User: The target is cystatin from Merluccius polli.

Target sequence: MIWKTCFLVAALAAGTGLAVMTGGYINATITDPEVQDAMKFALVKHNEGTNDMFLRQVARVIKAEQQLVSGMNYRFTVDLGKTACRKGGVKTECPIHEDPQLAQTYRCTFVVYRHWRGTTSLTSTQCVI

Starting binder: SKEIDRLVELAIRVAREAGDVEGFKVIMRFYQHVKRTGSEEARELLEKWGRVAAGLPKDPEERLAAFREKLPEMVRELEEQMAKEAQ

Co-folded model of the target and the binder:
Amino acid sequence: MIWKTCFLVAALAAGTGLAVMTGGYINATITDPEVQDAMKFALVKHNEGTNDMFLRQVARVIKAEQQLVSGMNYRFTVDLGKTACRKGGVKTECPIHEDPQLAQTYRCTFVVYRHWRGTTSLTSTQCVI
Amino acid sequence: SKEIDRLVELAIRVAREAGDVEGFKVIMRFYQHVKRTGSEEARELLEKWGRVAAGLPKDPEERLAAFREKLPEMVRELEEQMAKEAQ
């Protein structure tokens, strides 16, 4: 048993017993490549859909959850902060402003649906600005 | 193919019953790997497991139990193939 899974094992045991795998959301492992890909997909779609000239980045992951369907639903509760990077710009780093007045951080909940055949869509966006 | 669809349906049902989606996520990842790379070897491995699933008992409960026992071996083989092809 490795150290980084000890508390996850306890949580998974409780979560699997509580989340009845047919209808509930359970915790997702944030470092899982598929979870990361889904979160990045939601972020890209959110940035495309806003009128802001600057990109936002994930400041914090409050919660990441997954739900078995004909694939996976991933539900993310995240704080998004503004960067100095313009949409369409070419930059290798795009940090969130350190000044809260510039970052103008707000919380969003996203749901990303990924069918097992590979199609992906952002099916829900709820932000508290 | 219909055999791959049935394989995925069994994997979904096992994940639901066991409360553990990680094996199913490996199958999803492998399917996408086959589509992305066009690897014939990977496609054949996936089809092999589709045939294994097709040969399981016809009784629904026996089929589910038999597949659940085979799932770890399948996951290991799929992960090994993806790792081999990532080099």
């Amino acid at each position: 048993m490795i150290w980084k899974t000890c508390f996850l094992v306890a949580a998974l045991a409780a979560g699997t017993g509580l989340a009845v795998m047919t209808g509930g959301y359970i915790n997702a492992t944030i470092t899982d490549p598929e979870v990361q890909d889904a979160m990045k997909f939601a972020l890209v779609k959110h940035n495309e859909g806003t009128n802001d000239m600057f990109l936002r980045q994930v400041a914090r992951v409050i919660k990441a959850e997954q739900q078995l369907v004909s694939g996976m639903n991933y539900r993310f509760t995240v704080d998004l902060g503004k960067t100095a990077c313009r949409k369409g710009g070419v930059k290798t780093e795009c940090p969130i402003h350190e000044d809260p007045q510039l970052a103008q951080t707000y919380r969003c909940t996203f749901v990303v649906y990924r069918h097992w055949r590979g199609t992906t869509s952002l099916t829900s966006t709820q932000c508290v600005i | 193919s219909k055999e791959i669809d049935r394989l995925v349906e069994l994997a979904i049902r096992v994940a639901r019953e066991a409360g553990d989606v990680e094996g199913f996520k490996v199958i999803m990842r492998f399917y996408q790997h086959v589509k992305r790379t066009g690897s014939e070897e990977a496609r054949e491995l996936l089809e092999k497991w589709g045939r294994v699933a097709a040969g399981l008992p016809k009784d629904p409960e026996e089929r589910l139990a038999a597949f659940r026992e085979k799932l770890p071996e399948m996951v290991r083989e799929l992960e090994e193939q993806m790792a081999k092809e990532a080099q």

Every binding outcome here is a prediction drawn from computed structures of the complex, not a measurement. In the first round, does K25R loosen the binder's hold on the target?

Reply: Yes, the predicted hold is far weaker. Lys25, in the binder's second helix, forms a salt bridge with the target's Asp32 and a hydrogen bond to its Gln66. With arginine, the model cannot place the binder reliably. The charge is the same, so the broader, flatter tip may be a poor fit between those partners.

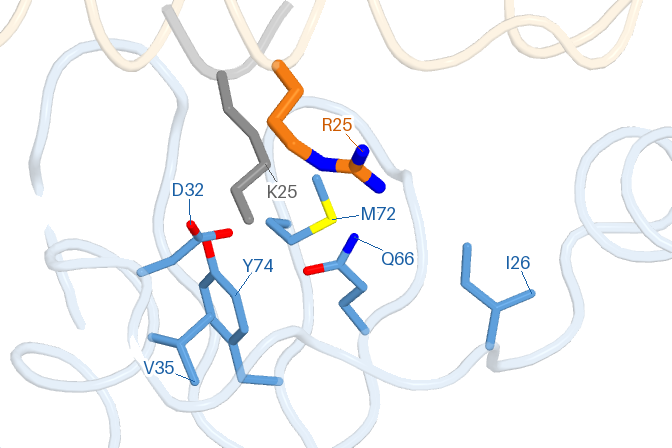
K25R, with the old side chain in gray, the new one in orange and target residues, including Asp32, Gln66 and Met72, in blue. The close-ups each come from a single predicted structure, whose polar contacts are dashed; the text goes by what most predictions agree on, which may be fewer bonds.

User: Would skipping I12Y mean missing a better binder?

Reply: No, predicted binding falls sharply. Ile12, in the first helix, only grazes the target's Leu68, Val69 and Ser70. The tyrosine variant has no dependable binding pose, perhaps because there is too little room for a large ring.

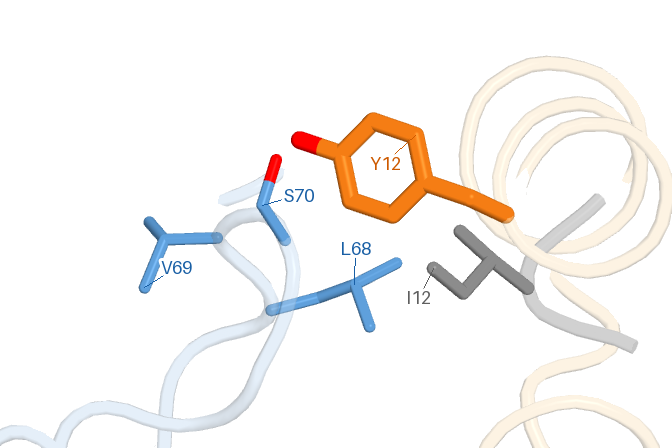
I12Y beside the target's Leu68, Val69 and Ser70.

User: Is G19S together with K25N neutral for binding?

Reply: No, the pair is predicted to be very detrimental. The binder's Gly19 lies in a loop with no lasting target contact. Asparagine at 25 is shorter than lysine and uncharged, so it cannot keep the salt bridge to the target's Asp32. That is a plausible cause, but the pose is uncertain and the two mutations cannot be separated.

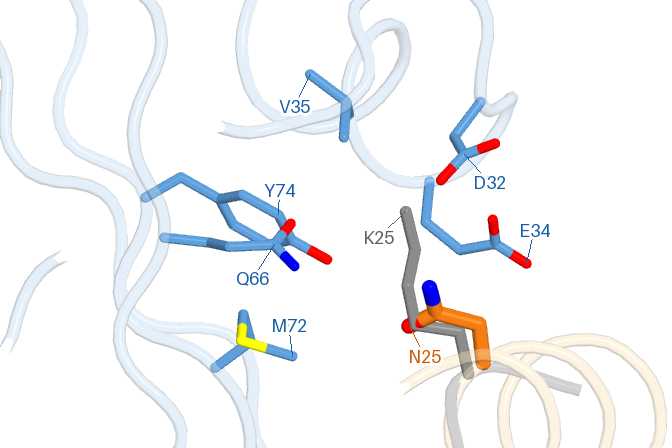
K25N with the target's Asp32, Gln66 and Met72.

User: Does E22R weaken the hold?

Reply: Yes, it is predicted to weaken it. Glu22, in the second helix, sits near the target's Asp32, another negative charge. Reversing the charge might seem attractive, yet no convincing pose emerges, and the original contacts do not explain why.

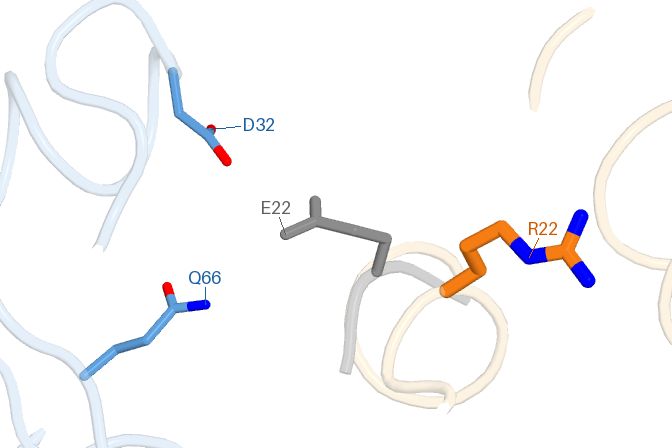
E22R laid onto the earlier design's pose, near the target's Asp32 and Gln66.

User: If I pass over V8G with Q32W, do I lose a better binder?

Reply: No, binding is expected to decline. The binder's Val8 rests against the target's Trp116, while its Gln32 hydrogen-bonds to the backbone of Trp116 and Arg117. Glycine removes a nonpolar side chain and tends to destabilize helices, and tryptophan adds bulk at a polar contact. Either could account for the poorly defined pose.

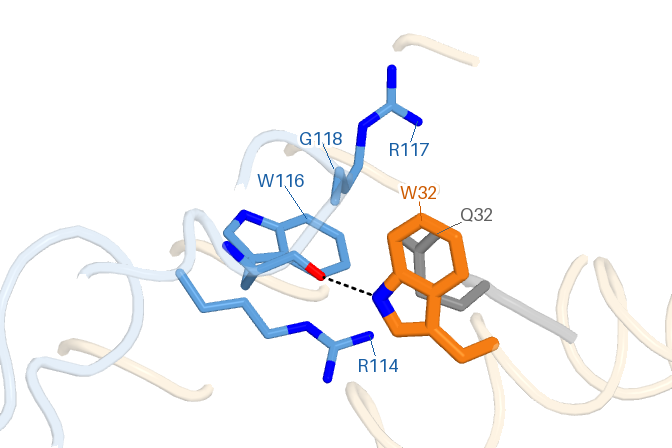
Q32W with the target's Arg114, Trp116 and Arg117.

User: Is Y31N a neutral mutation?

Reply: No, it is detrimental in the predictions. Tyr31, in the second helix, lies against the target's Trp116 and Arg117 and hydrogen-bonds to the latter. The variant's placement is unclear, probably because asparagine has neither the reach nor the broad ring to cover those side chains.

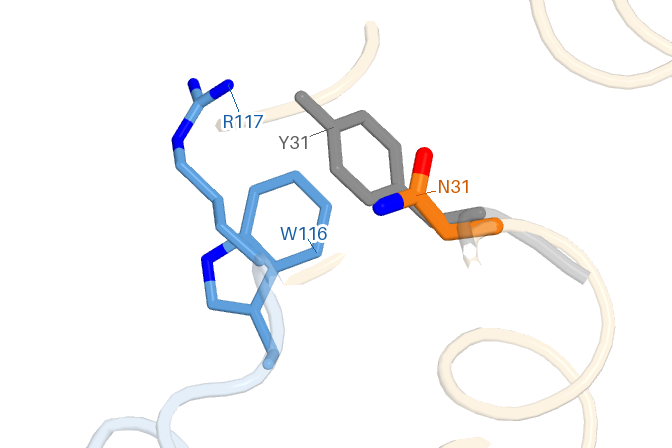
Y31N next to the target's Trp116 and Arg117.

User: Does L64F reduce the binder's grip?

Reply: No, the predicted grip becomes much firmer, and this variant becomes the current lead. Position 64 is in the fourth helix, and neither leucine nor phenylalanine there keeps contact with the target. Elsewhere, the binder's Ile12 now meets the target's Trp116 and its Arg16 meets Leu68, while its Phe24 loses contact with Trp116. The larger ring may adjust the binder's internal packing and so present the first helix better.

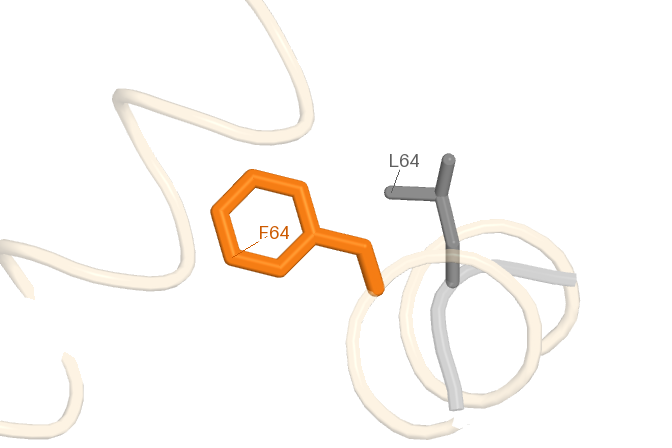
L64F, with no target residue close enough to be drawn.

User: Would leaving out V8S with I12V cost me an improvement?

Reply: No, the pair is predicted to bind far worse than the current lead. The binder's Val8 and Ile12 both contact the target's Trp116, and Ile12 also touches Ser70. Serine is polar and valine is shorter than isoleucine, so together they likely thin the nonpolar cover over the tryptophan. The pose becomes unreliable, and the blame cannot be divided.

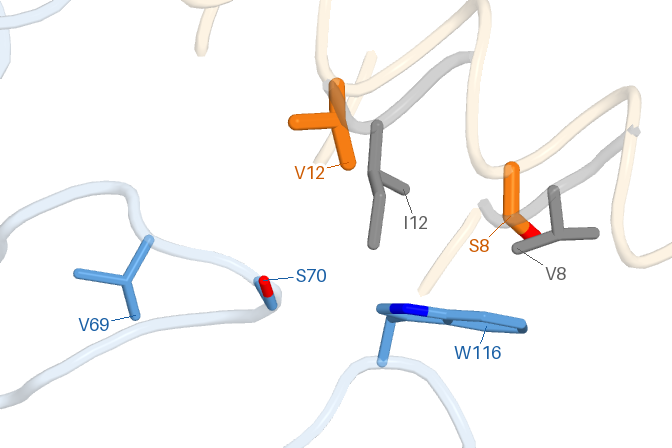
V8S and I12V with the target's Val69, Ser70 and Trp116.

User: Are E9M and I12M, made together, neutral?

Reply: No, they bring a large predicted loss. Both methionines in the first helix still touch the target's Trp116, as Glu9 and Ile12 do. Position 12 loses the target's Ser70, and the binder's Gln32 gains a hydrogen bond to Arg114. These modest shifts do not readily explain so large a drop.

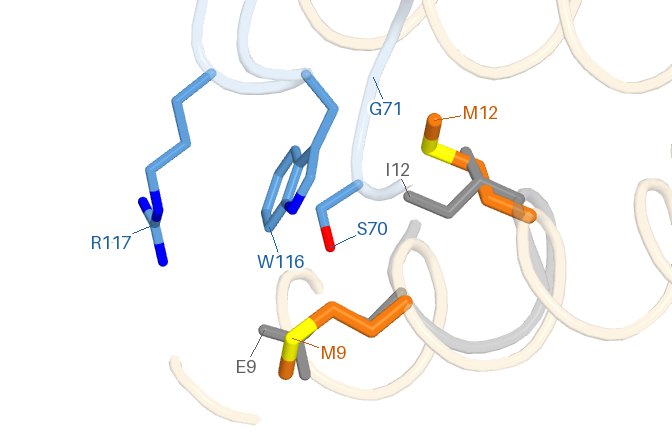
E9M and I12M with the target's Ser70, Trp116 and Arg117.

User: Does P60E weaken the hold on the target?

Reply: Yes, the computed hold is much weaker. Pro60, in the fourth helix, has no persistent target contact, so the interface offers no explanation for the uncertain pose that follows. Proline's rigidity may help maintain the binder's shape.

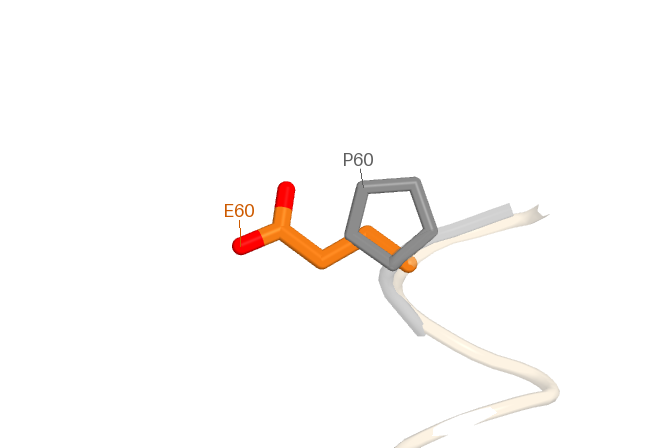
P60E laid onto the earlier design's pose, with no target residue near enough to show.

User: Suppose I drop D5Q. Am I missing a better binder?

Reply: No, predicted binding drops steeply. Asp5, in the first helix, touches the target's Trp116 and forms a salt bridge with Arg117. Glutamine keeps the first contact but loses the bridge. The binder's Ile4 gains contact with Trp116, but Ile12 leaves it and Arg16 leaves the target's Leu68. The charge pair appears to hold this helix in position.

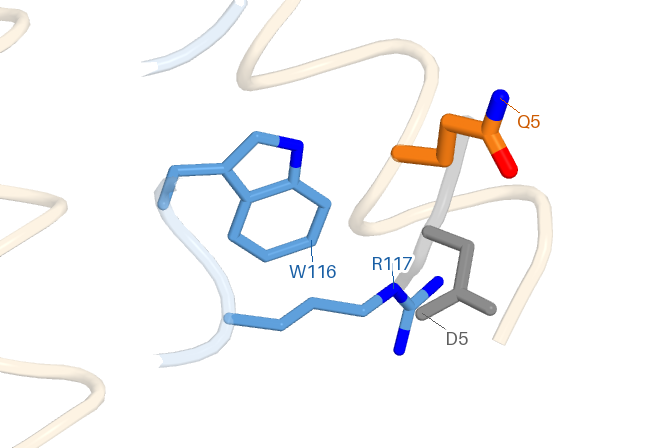
D5Q beside the target's Trp116 and Arg117.

User: Is E9M neutral on its own?

Reply: No, it is predicted to be strongly detrimental. The current lead's Glu9 lies against the target's Trp116, and with methionine no trustworthy pose remains. A negative charge may be valuable so near the target's Arg117. E9M could therefore account for the earlier loss with I12M, leaving the effect of Met12 unresolved.

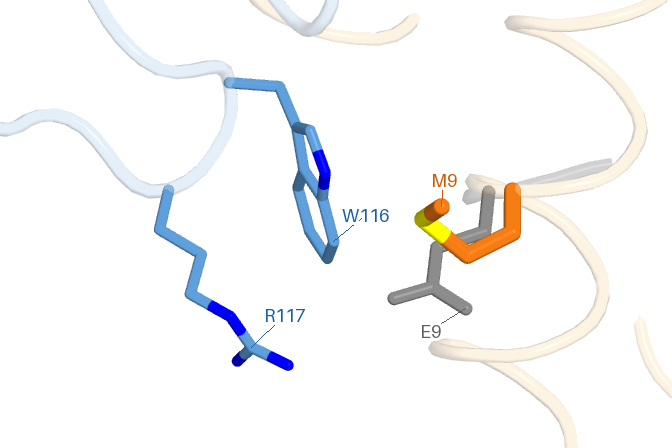
E9M laid onto the earlier design's pose, by the target's Trp116 and Arg117.

User: Does E22P with Q32S loosen the hold?

Reply: No, the predicted hold is firmer, so both mutations join L64F in the current lead. Pro22 makes no steady target contact and removes the negative charge near the target's Asp32. The binder's Ser32 hydrogen-bonds to Arg114, replacing glutamine's bonds to the backbone of Trp116 and Arg117, and Ile12 loses the target's Ser70. Relief of repulsion may help, but arginine at 22 also removes that charge and fares worse. Neither mutation can claim the gain alone.

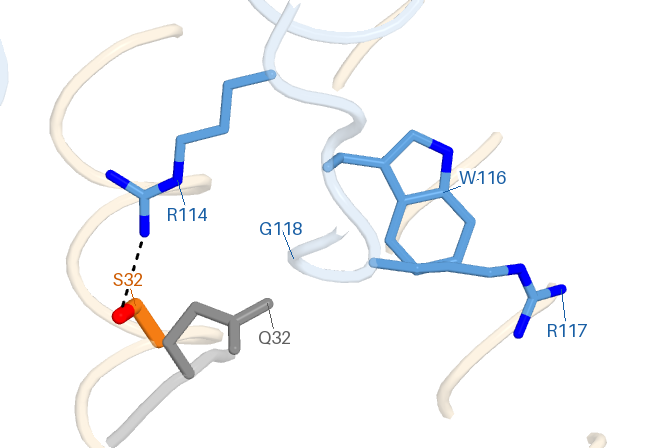
Q32S with the target's Arg114, Trp116 and Arg117.

User: Would setting R29M aside mean overlooking a better binder?

Reply: No, it is expected to bind much less well. Arg29, in the second helix, forms salt bridges with the target's Asp32 and Glu34. Methionine still touches Glu34 but makes neither bridge, and the binder shifts. Its Ile4 reaches the target's Trp116, while Glu9 and Ile12 come off that residue and Arg16 comes off Leu68. The bridges seem to orient the whole binder.

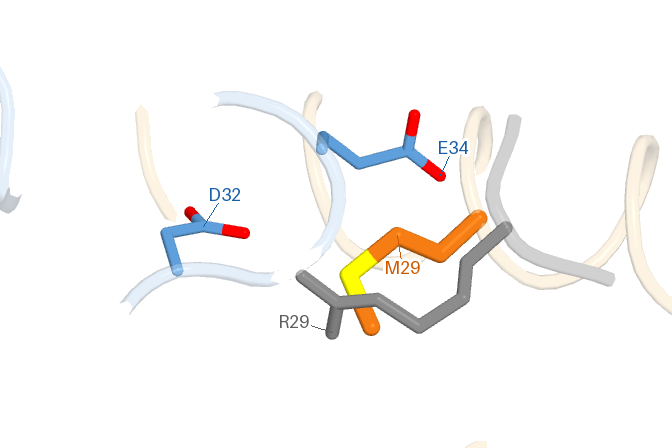
R29M with the target's Asp32 and Glu34.

User: Does V8H leave binding unchanged?

Reply: No, the predicted loss is large. Histidine touches the target's Trp116 just as valine does, but the surrounding contacts rearrange. The binder's Ile12, Ala15 and Lys25 gain packing against Ser70, Leu68 and Gln66, respectively. Its Glu9 loses Trp116, and Arg16 loses Leu68 and Val69. The larger, more polar ring probably seats the first helix less well.

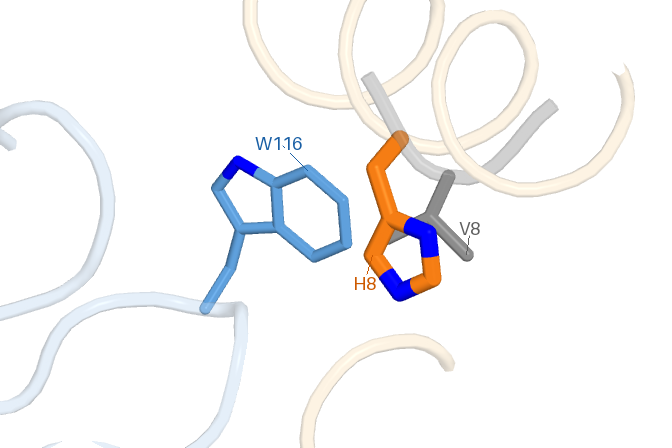
V8H by the target's Trp116, with the old binder laid onto the new pose.

User: Does I12L reduce the hold?

Reply: No, the hold is predicted to strengthen, and I12L enters the current lead. Leucine contacts the target's Trp116 as isoleucine does, and the binder's Arg16 stops packing against Val69. The contacts do not explain the gain, although leucine generally suits helices better and its branching may fit the tryptophan more snugly.

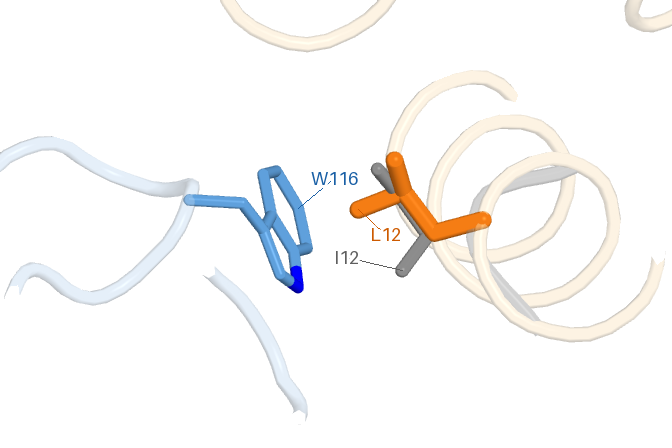
I12L by the target's Trp116, with the old binder laid onto the new pose.

User: Which design comes out best, and what does this target want from a binder?

Reply: The best carries I12L, E22P, Q32S and L64F. It is predicted to bind far better than the starting design, with a confidently modeled interface.

Final binder: SKEIDRLVELALRVAREAGDVPGFKVIMRFYSHVKRTGSEEARELLEKWGRVAAGLPKDPEERFAAFREKLPEMVRELEEQMAKEAQ

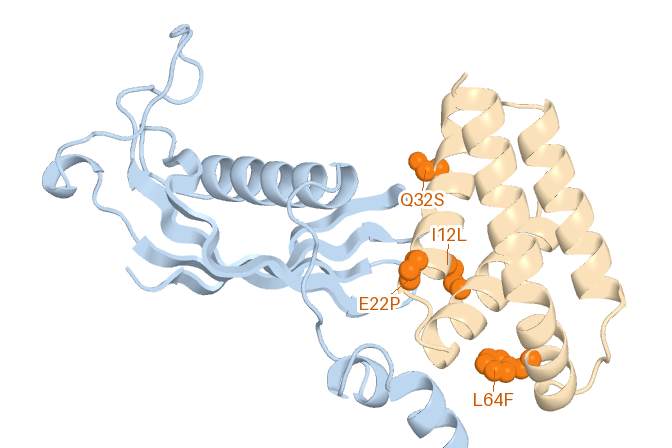
The whole final complex, with the target in pale blue, the binder in pale orange and side chains that differ from the start as orange spheres.

The predictions favor surrounding the target's Trp116 with the binder's Val8, Leu12, Met28 and Tyr31. That means a compact nonpolar side chain at 8, leucine at 12 and an aromatic ring at 31. The binder's Arg16, Val21, Phe24 and Met28 also cover the patch around the target's Leu68, Gly71 and Met72, though those positions are untested.

They also favor matched charges on either side. The binder's acidic Asp5 and Glu9 pair with the target's Arg117. Its Lys25 pairs with Asp32 and hydrogen-bonds to Gln66, and its Arg29 bridges Asp32 and Glu34. Away from the target, they favor Phe64 and Pro60. Pro22 and Ser32 are supported only as a pair, and the Ser32 bond to Arg114 is not among the final design's steady contacts.

The mutations to avoid, on these predictions, are those that neutralize binder positions 5, 9 or 29, put arginine at 22 or 25, introduce histidine at 8 or tyrosine at 12, or trade the ring at 31 for a short polar side chain.